Reading the interface of a helical minibinder against CcdA

The chemical problem at this site is to cover a small nonpolar patch while satisfying the charges around it. The target, the bacterial cytochrome c biogenesis protein CcdA (the sequence here may be just one domain), offers alanine, valine and proline surfaces bordered by acidic side chains and a few basic ones. Every structure and binding effect below is a computational prediction, with no experimental measurement behind it.

Target sequence: MTEVYQVTITVPDEAAGGVLADELVGKRLAACVQLLGPIRSVYRWEGKIEDNPEWMCIAKTTAGRFPALLEAVRKLHPYRVPEVLAMPASDGNPDYLKWVADCVKEE

Starting binder, 82 residues: GLNVDREGMSNHELRRLALVERSIAHWKREAEETGSPRALKLYEWFIRLFFLLVRLYQRAVRRRRRAGLGPDDDERHRAQPQ

Computed backbone of the complex, before any changes:
Amino acid sequence: MTEVYQVTITVPDEAAGGVLADELVGKRLAACVQLLGPIRSVYRWEGKIEDNPEWMCIAKTTAGRFPALLEAVRKLHPYRVPEVLAMPASDGNPDYLKWVADCVKEE
Amino acid sequence: GLNVDREGMSNHELRRLALVERSIAHWKREAEETGSPRALKLYEWFIRLFFLLVRLYQRAVRRRRRAGLGPDDDERHRAQPQ
């Protein structure tokens, strides 16, 4: 197991994803953020089935930085219950894993 | 577009504001055409986000000027070791 987390965050559109990416990378909460979209999201919310285009942010960070990343997303995200899920990387290119860890170190 | 002071902002900052302005227009139109409560909430949120970004980017402009940096310089780049 590595210390690196891959984190998925769903946002309502590309602009929200870009702002979030700038925030997370700028505060050293993520080494990088990839934006994928549009995606089609189908989900139940407030008693209705929603079917909406959304975008997905894929962030690379570490287990140690994840709590701060989650807090930053919760403060900035328009949804009360935003999708933020962390998946530990079981293995990876050692140079890349080190780069991720170095990027998110606090100064 | 919305009338705010953008002097000294980087190309990246300007592009980000432009994208948010397009989202404001999109969610306004969606709310007007569909009556969707979600679209209305997003419209209102993107307006707040736009002005938050303006304040953040204006502060970044002042920080770069104090450090002797131009609009396209990155404060992280200036701090890198040789």

The binder uses two helices. From helix 1, His12 and Arg16 engage target Asp22, while Ser23 and Trp27 hydrogen bond to target Asp13. From helix 2, Leu42, Trp45, Phe46, Leu49 and Leu53 cover a stretch that includes target Pro12, Ala16, Val19 and Pro78, and Arg38 reaches target Asn52 and Tyr79. A script chooses the substitutions. Each mutant is made from and compared with the template, meaning the best design so far.

1. Arginine 16 to lysine, in helix 1, makes predicted binding weaker. Arg16 forms a salt bridge with target Asp22 and lies against target Gly18 and Val19. Lysine keeps the salt bridge and rests on Gly18 and Asp22, but no longer reaches Val19. Positive charge alone seems insufficient here: arginine's longer side chain and flat guanidinium group probably also help cover the target helix. Arg16 stays.

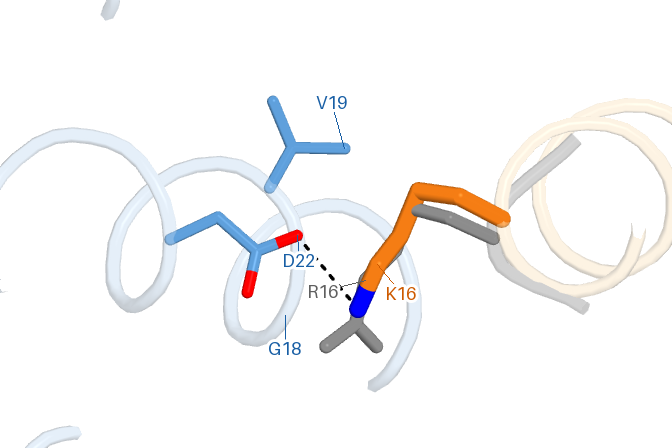
Arginine 16 to lysine beside target Gly18, Val19 and Asp22, with the old side chain in gray, the new one in orange and target residues in blue. Throughout, dashed lines are the polar contacts of just the one model drawn; the text follows the consensus of the predictions, so the two can differ.

2. With leucine 19 to valine, also in helix 1, predicted affinity is lower. Leucine only grazes target Ala15, whereas valine sits against it, and binder Trp45 gains a contact with target Leu76. The added contacts do not explain the decline. One possibility is that valine, which branches at its beta carbon, is less comfortable in a helix. The template is unchanged.

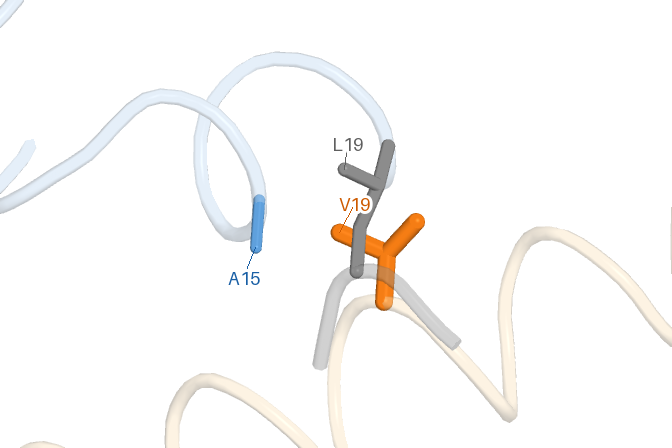
Leucine 19 to valine, shown with target Ala15.

3. Changing valine 20 to methionine gives a design expected to be a much weaker binder. Val20, on helix 1, lightly touches target Ala15 and Val19. The mutant has no reliable predicted binding mode, so its contacts cannot be read. A longer side chain may simply lack room where the helix approaches the target. Val20 is kept.

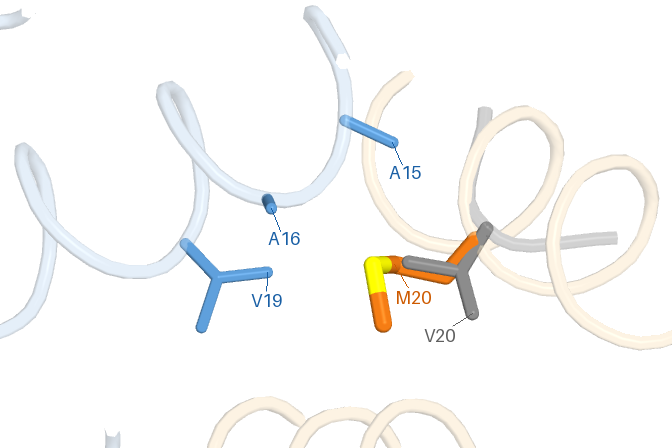
Valine 20 to methionine, with target Ala15, Ala16 and Val19.

4. Leucine 19 to glutamine makes predicted binding stronger. Both side chains merely brush target Ala15, so the contacts offer no explanation. Glutamine is compatible with a helix and has a polar tip, which may suit a partly exposed position at the interface edge better than leucine does. This mutant becomes the template, and Gln19 is carried forward.

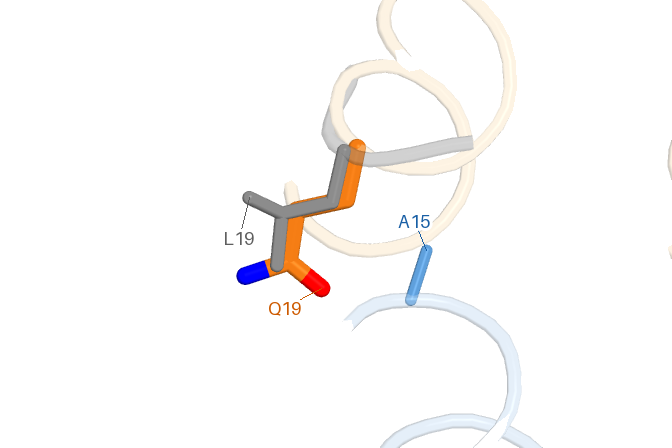
Leucine 19 to glutamine, next to target Ala15.

5. For tryptophan 27 to tyrosine, in helix 1, predicted affinity is lower. Tyrosine preserves the hydrogen bond to target Asp13. Elsewhere, binder Arg38 loses its hydrogen bond to target Tyr79, while binder Trp45 gains one to the backbone of target Leu76. A hydroxyl and an indole NH donate from different positions, so the exchange may disturb how the neighboring parts settle. Trp27 remains.

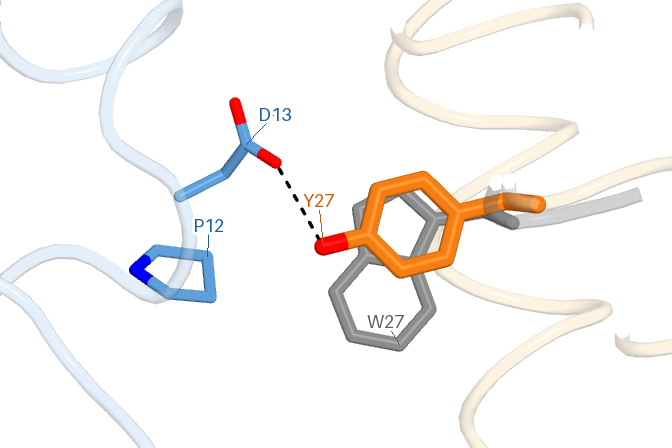
Tryptophan 27 to tyrosine, with target Pro12 and Asp13.

6. Glutamine 58 to arginine leaves predicted binding much weaker. At this helix 2 position, neither residue makes a consistent contact with the target. The only contact change is a new hydrogen bond from binder Trp45 to the target Leu76 backbone, which does not account for the loss. An indirect effect is possible, since the substitution adds positive charge to an already arginine-rich stretch of the binder. Gln58 stays.

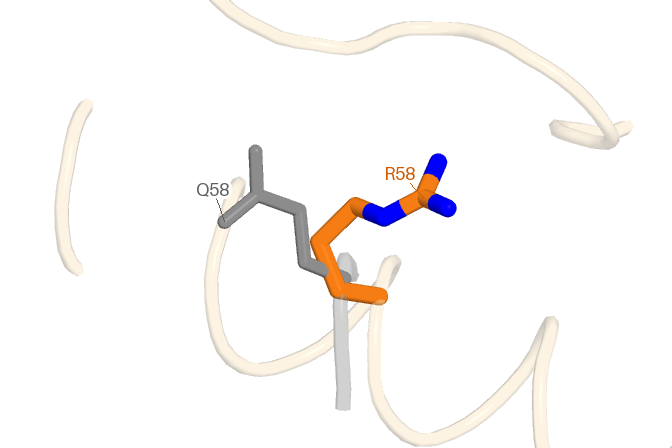
Glutamine 58 to arginine, with no target residue near enough to draw.

7. When arginine 38 goes to serine, predicted affinity is far lower. From the start of helix 2, Arg38 extends to lie against target Asn52 and hydrogen bond to target Tyr79. Serine is too short for either and has no lasting target contact. Binder Gln19 settles onto target Ala15 and binder Trp45 bonds to the target Leu76 backbone, but these gains apparently cannot compensate. The substitution is dropped.

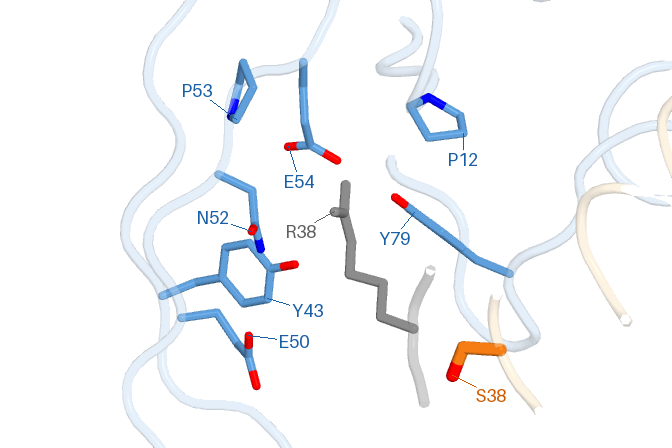
Arginine 38 to serine, with target Pro12, Tyr43, Glu50, Asn52, Pro53, Glu54 and Tyr79.

8. The arginine 38 to tyrosine mutant is expected to be a much weaker binder. Tyrosine retains a hydrogen bond to target Tyr79 but loses the contact with target Asn52, and the bond from binder Trp45 to the target Leu76 backbone appears again. Taken with the serine result, this suggests that reaching Tyr79 is not enough. Both replacements give up the Asn52 contact and a positive charge near target Glu50 and Glu54, and either loss could matter. Arg38 is retained.

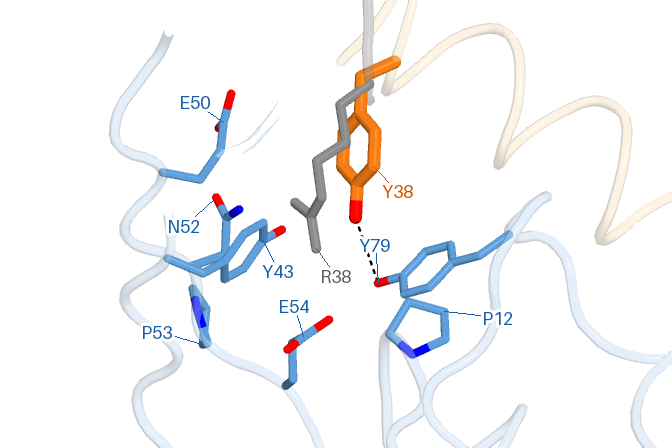
Arginine 38 to tyrosine, with target Pro12, Tyr43, Glu50, Asn52, Pro53, Glu54 and Tyr79.

9. Serine 23 to tryptophan, in helix 1, makes predicted binding far weaker. The small serine hydroxyl hydrogen bonds to target Asp13, while the tryptophan mutant cannot be placed on the target with confidence. A bulky indole probably cannot fit a gap that serine spans. The template keeps Ser23.

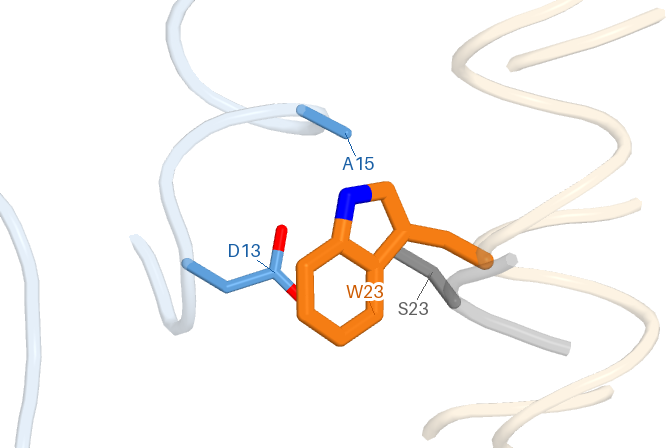
Serine 23 to tryptophan, beside target Asp13 and Ala15.

10. Predicted affinity is much lower with valine 20 to lysine. In place of valine's light contacts with target Ala15 and Val19, there is no trustworthy arrangement to inspect. Lysine would put a charge beside nonpolar groups, but uncharged methionine also fares badly, so excess length is the simpler inference covering both. Val20 stays.

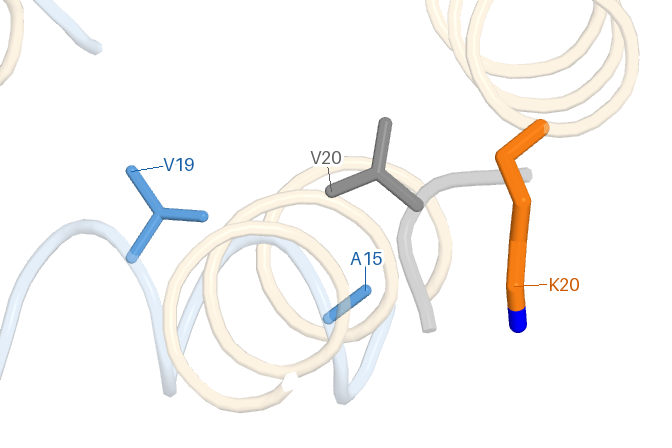
Valine 20 to lysine, overlaid on the template's pose, with target Ala15 and Val19.

11. Phenylalanine 46 to proline yields what is expected to be a far weaker binder. Phe46 rests its ring against target Asp13 and Ala16, and the mutant's placement is too uncertain to assign contacts. Proline removes that ring and also lacks the backbone NH needed within helix 2. Lost packing and a distorted helix are both plausible causes, and this mutant cannot separate them. Phe46 is kept.

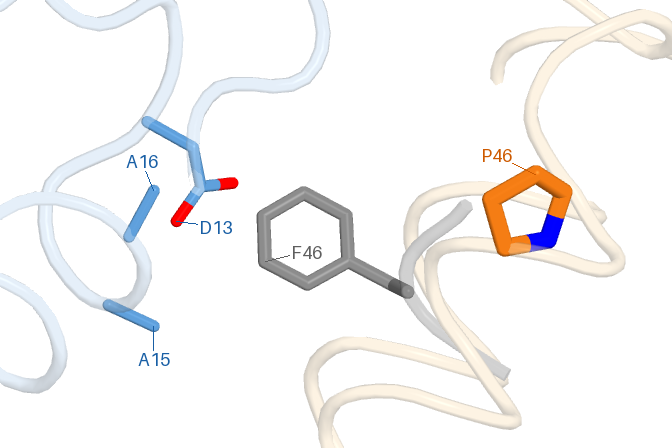
Phenylalanine 46 to proline, overlaid on the template's pose, with target Asp13, Ala15 and Ala16.

12. With glutamine 19 to isoleucine, predicted binding is much weaker. Gln19 makes only glancing contact with target Ala15, yet the mutant has no dependable modelled pose. Isoleucine and valine are both beta-branched, and both lose against their templates, whereas unbranched glutamine improves on leucine. Bulk close to the backbone may therefore be unwelcome here, and polarity may help. Gln19 remains.

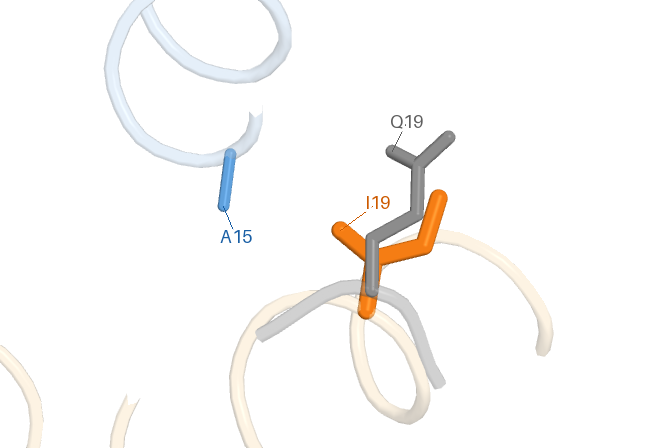
Glutamine 19 to isoleucine, shown with target Ala15.

13. Replacing serine 23 with histidine makes predicted affinity far lower. Histidine still hydrogen bonds to target Asp13 and adds contact with target Ala15, but the binder shifts. Its Trp27 loses the bond to target Asp13, Arg16 leaves target Val19, and Arg38 leaves target Asn52. In exchange, binder Gln19 meets target Ala15, and binder Trp45 meets target Pro12 and bonds to the target Leu76 backbone. As with tryptophan, size is the likely trouble: making room for a ring seems to cost contacts across the interface. Ser23 stays.

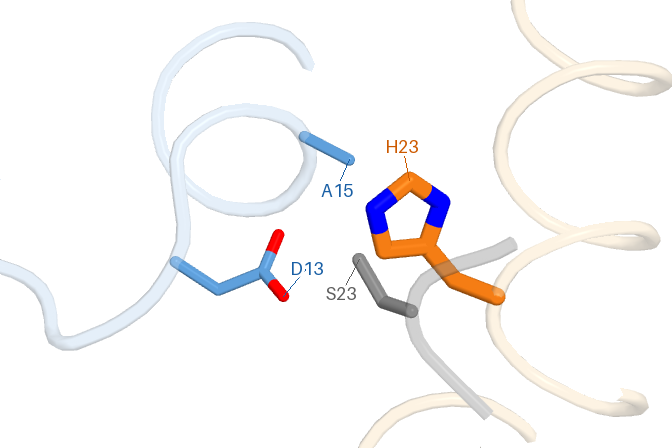
Serine 23 to histidine, beside target Asp13 and Ala15.

14. Histidine 12 to leucine, near the start of helix 1, is expected to give a weaker binder. In the template, His12 both touches and hydrogen bonds to target Asp22. Leucine has no side-chain donor to offer a carboxylate and makes no persistent target contact, which probably explains the decline. His12 is retained.

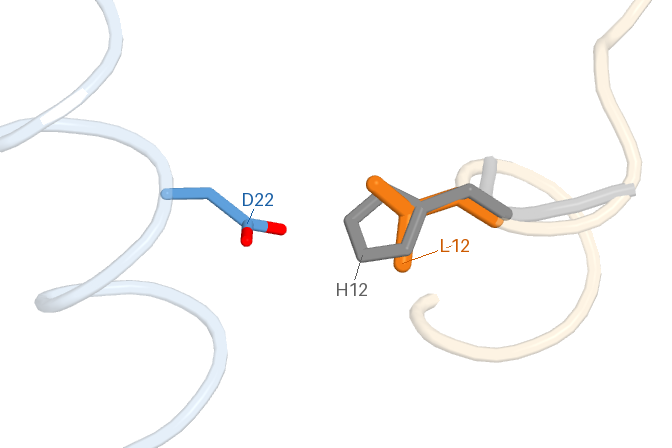
Histidine 12 to leucine, with target Asp22.

15. On changing leucine 52 to arginine, in helix 2, predicted binding is much stronger. Leucine scarcely reaches target Leu76, whereas arginine forms a salt bridge with target Glu23. It also comes near target Lys27, but the attraction seems to outweigh any repulsion. Binder Gln19 now lies against target Ala15, and binder Trp45 both packs against target Leu76 and bonds to its backbone. Each of those secondary contacts also occurs in poorer mutants, so the salt bridge is the likeliest source of the gain. This mutant becomes the template, carrying Gln19 and Arg52.

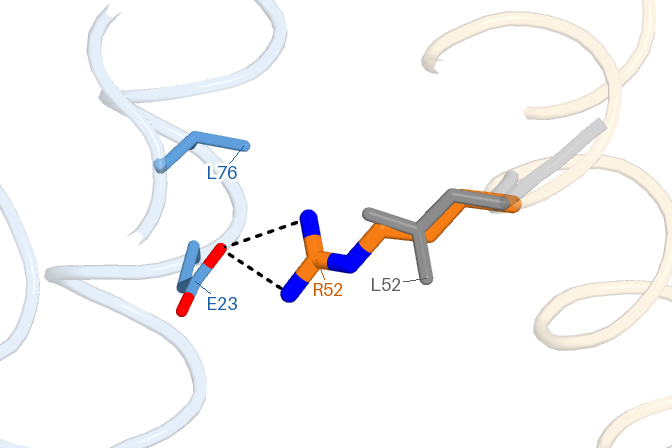
Leucine 52 to arginine, with target Glu23 and Leu76.

16. For leucine 42 to histidine, in helix 2, predicted affinity is much lower. Leu42 nestles against target Pro12 and Pro78. Histidine keeps Pro12 but trades Pro78 for target Tyr79. The nonpolar proline rings probably suit an aliphatic side chain better than a flat, polar imidazole. Leu42 stays.

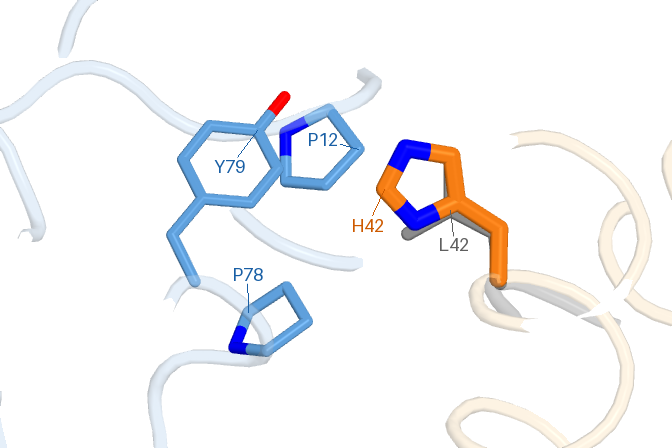
Leucine 42 to histidine, with target Pro12, Pro78 and Tyr79.

The best design overall is mutant 15, which combines leucine 19 to glutamine with leucine 52 to arginine. It is expected to be a much stronger binder than the starting design, and its interface is modelled with confidence.

Final binder: GLNVDREGMSNHELRRLAQVERSIAHWKREAEETGSPRALKLYEWFIRLFFRLVRLYQRAVRRRRRAGLGPDDDERHRAQPQ

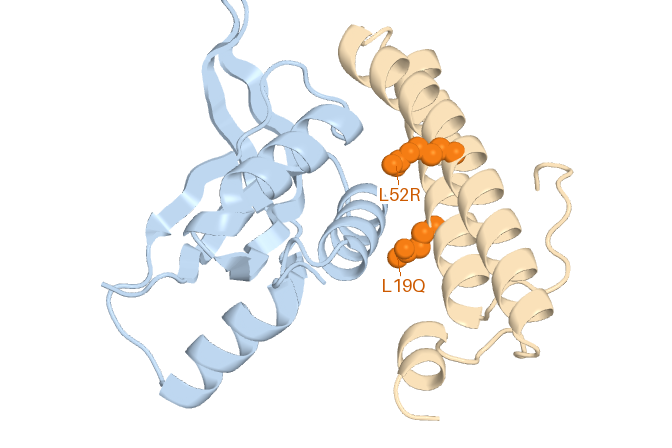
The whole final complex, with the target in pale blue, the binder in pale orange and the side chains that differ from the start as orange spheres.

What the predictions favor for this target is a nonpolar center with well-fitted polar partners around it. In the center, binder Leu42 covers target Pro12 and Pro78, and Phe46 covers target Asp13 and Ala16. Binder Trp45 spans target Ala16 and Leu76 through Pro78, while Leu49 and Leu53 cover target Val19, although these three binder positions are never varied.

Around that center, the models prefer histidine at binder position 12 and arginine at 16 for target Asp22, a small serine at 23 and tryptophan at 27 for target Asp13, and arginine at 52 for target Glu23. They also prefer arginine at 38, which in the final model meets target Asn52 and Tyr79 and forms a salt bridge with target Glu54. Near target Ala15, compact valine at binder position 20 and polar glutamine at 19 do best among the residues tried.

The predictions argue against long side chains at binder position 20, rings at 23, beta-branching at 19, histidine at 42, proline at 46 and arginine at 58. Keeping a hydrogen bond or salt bridge does not guarantee that predicted affinity is kept, and the largest modelled gain comes from giving a barely used position a charge that complements the target.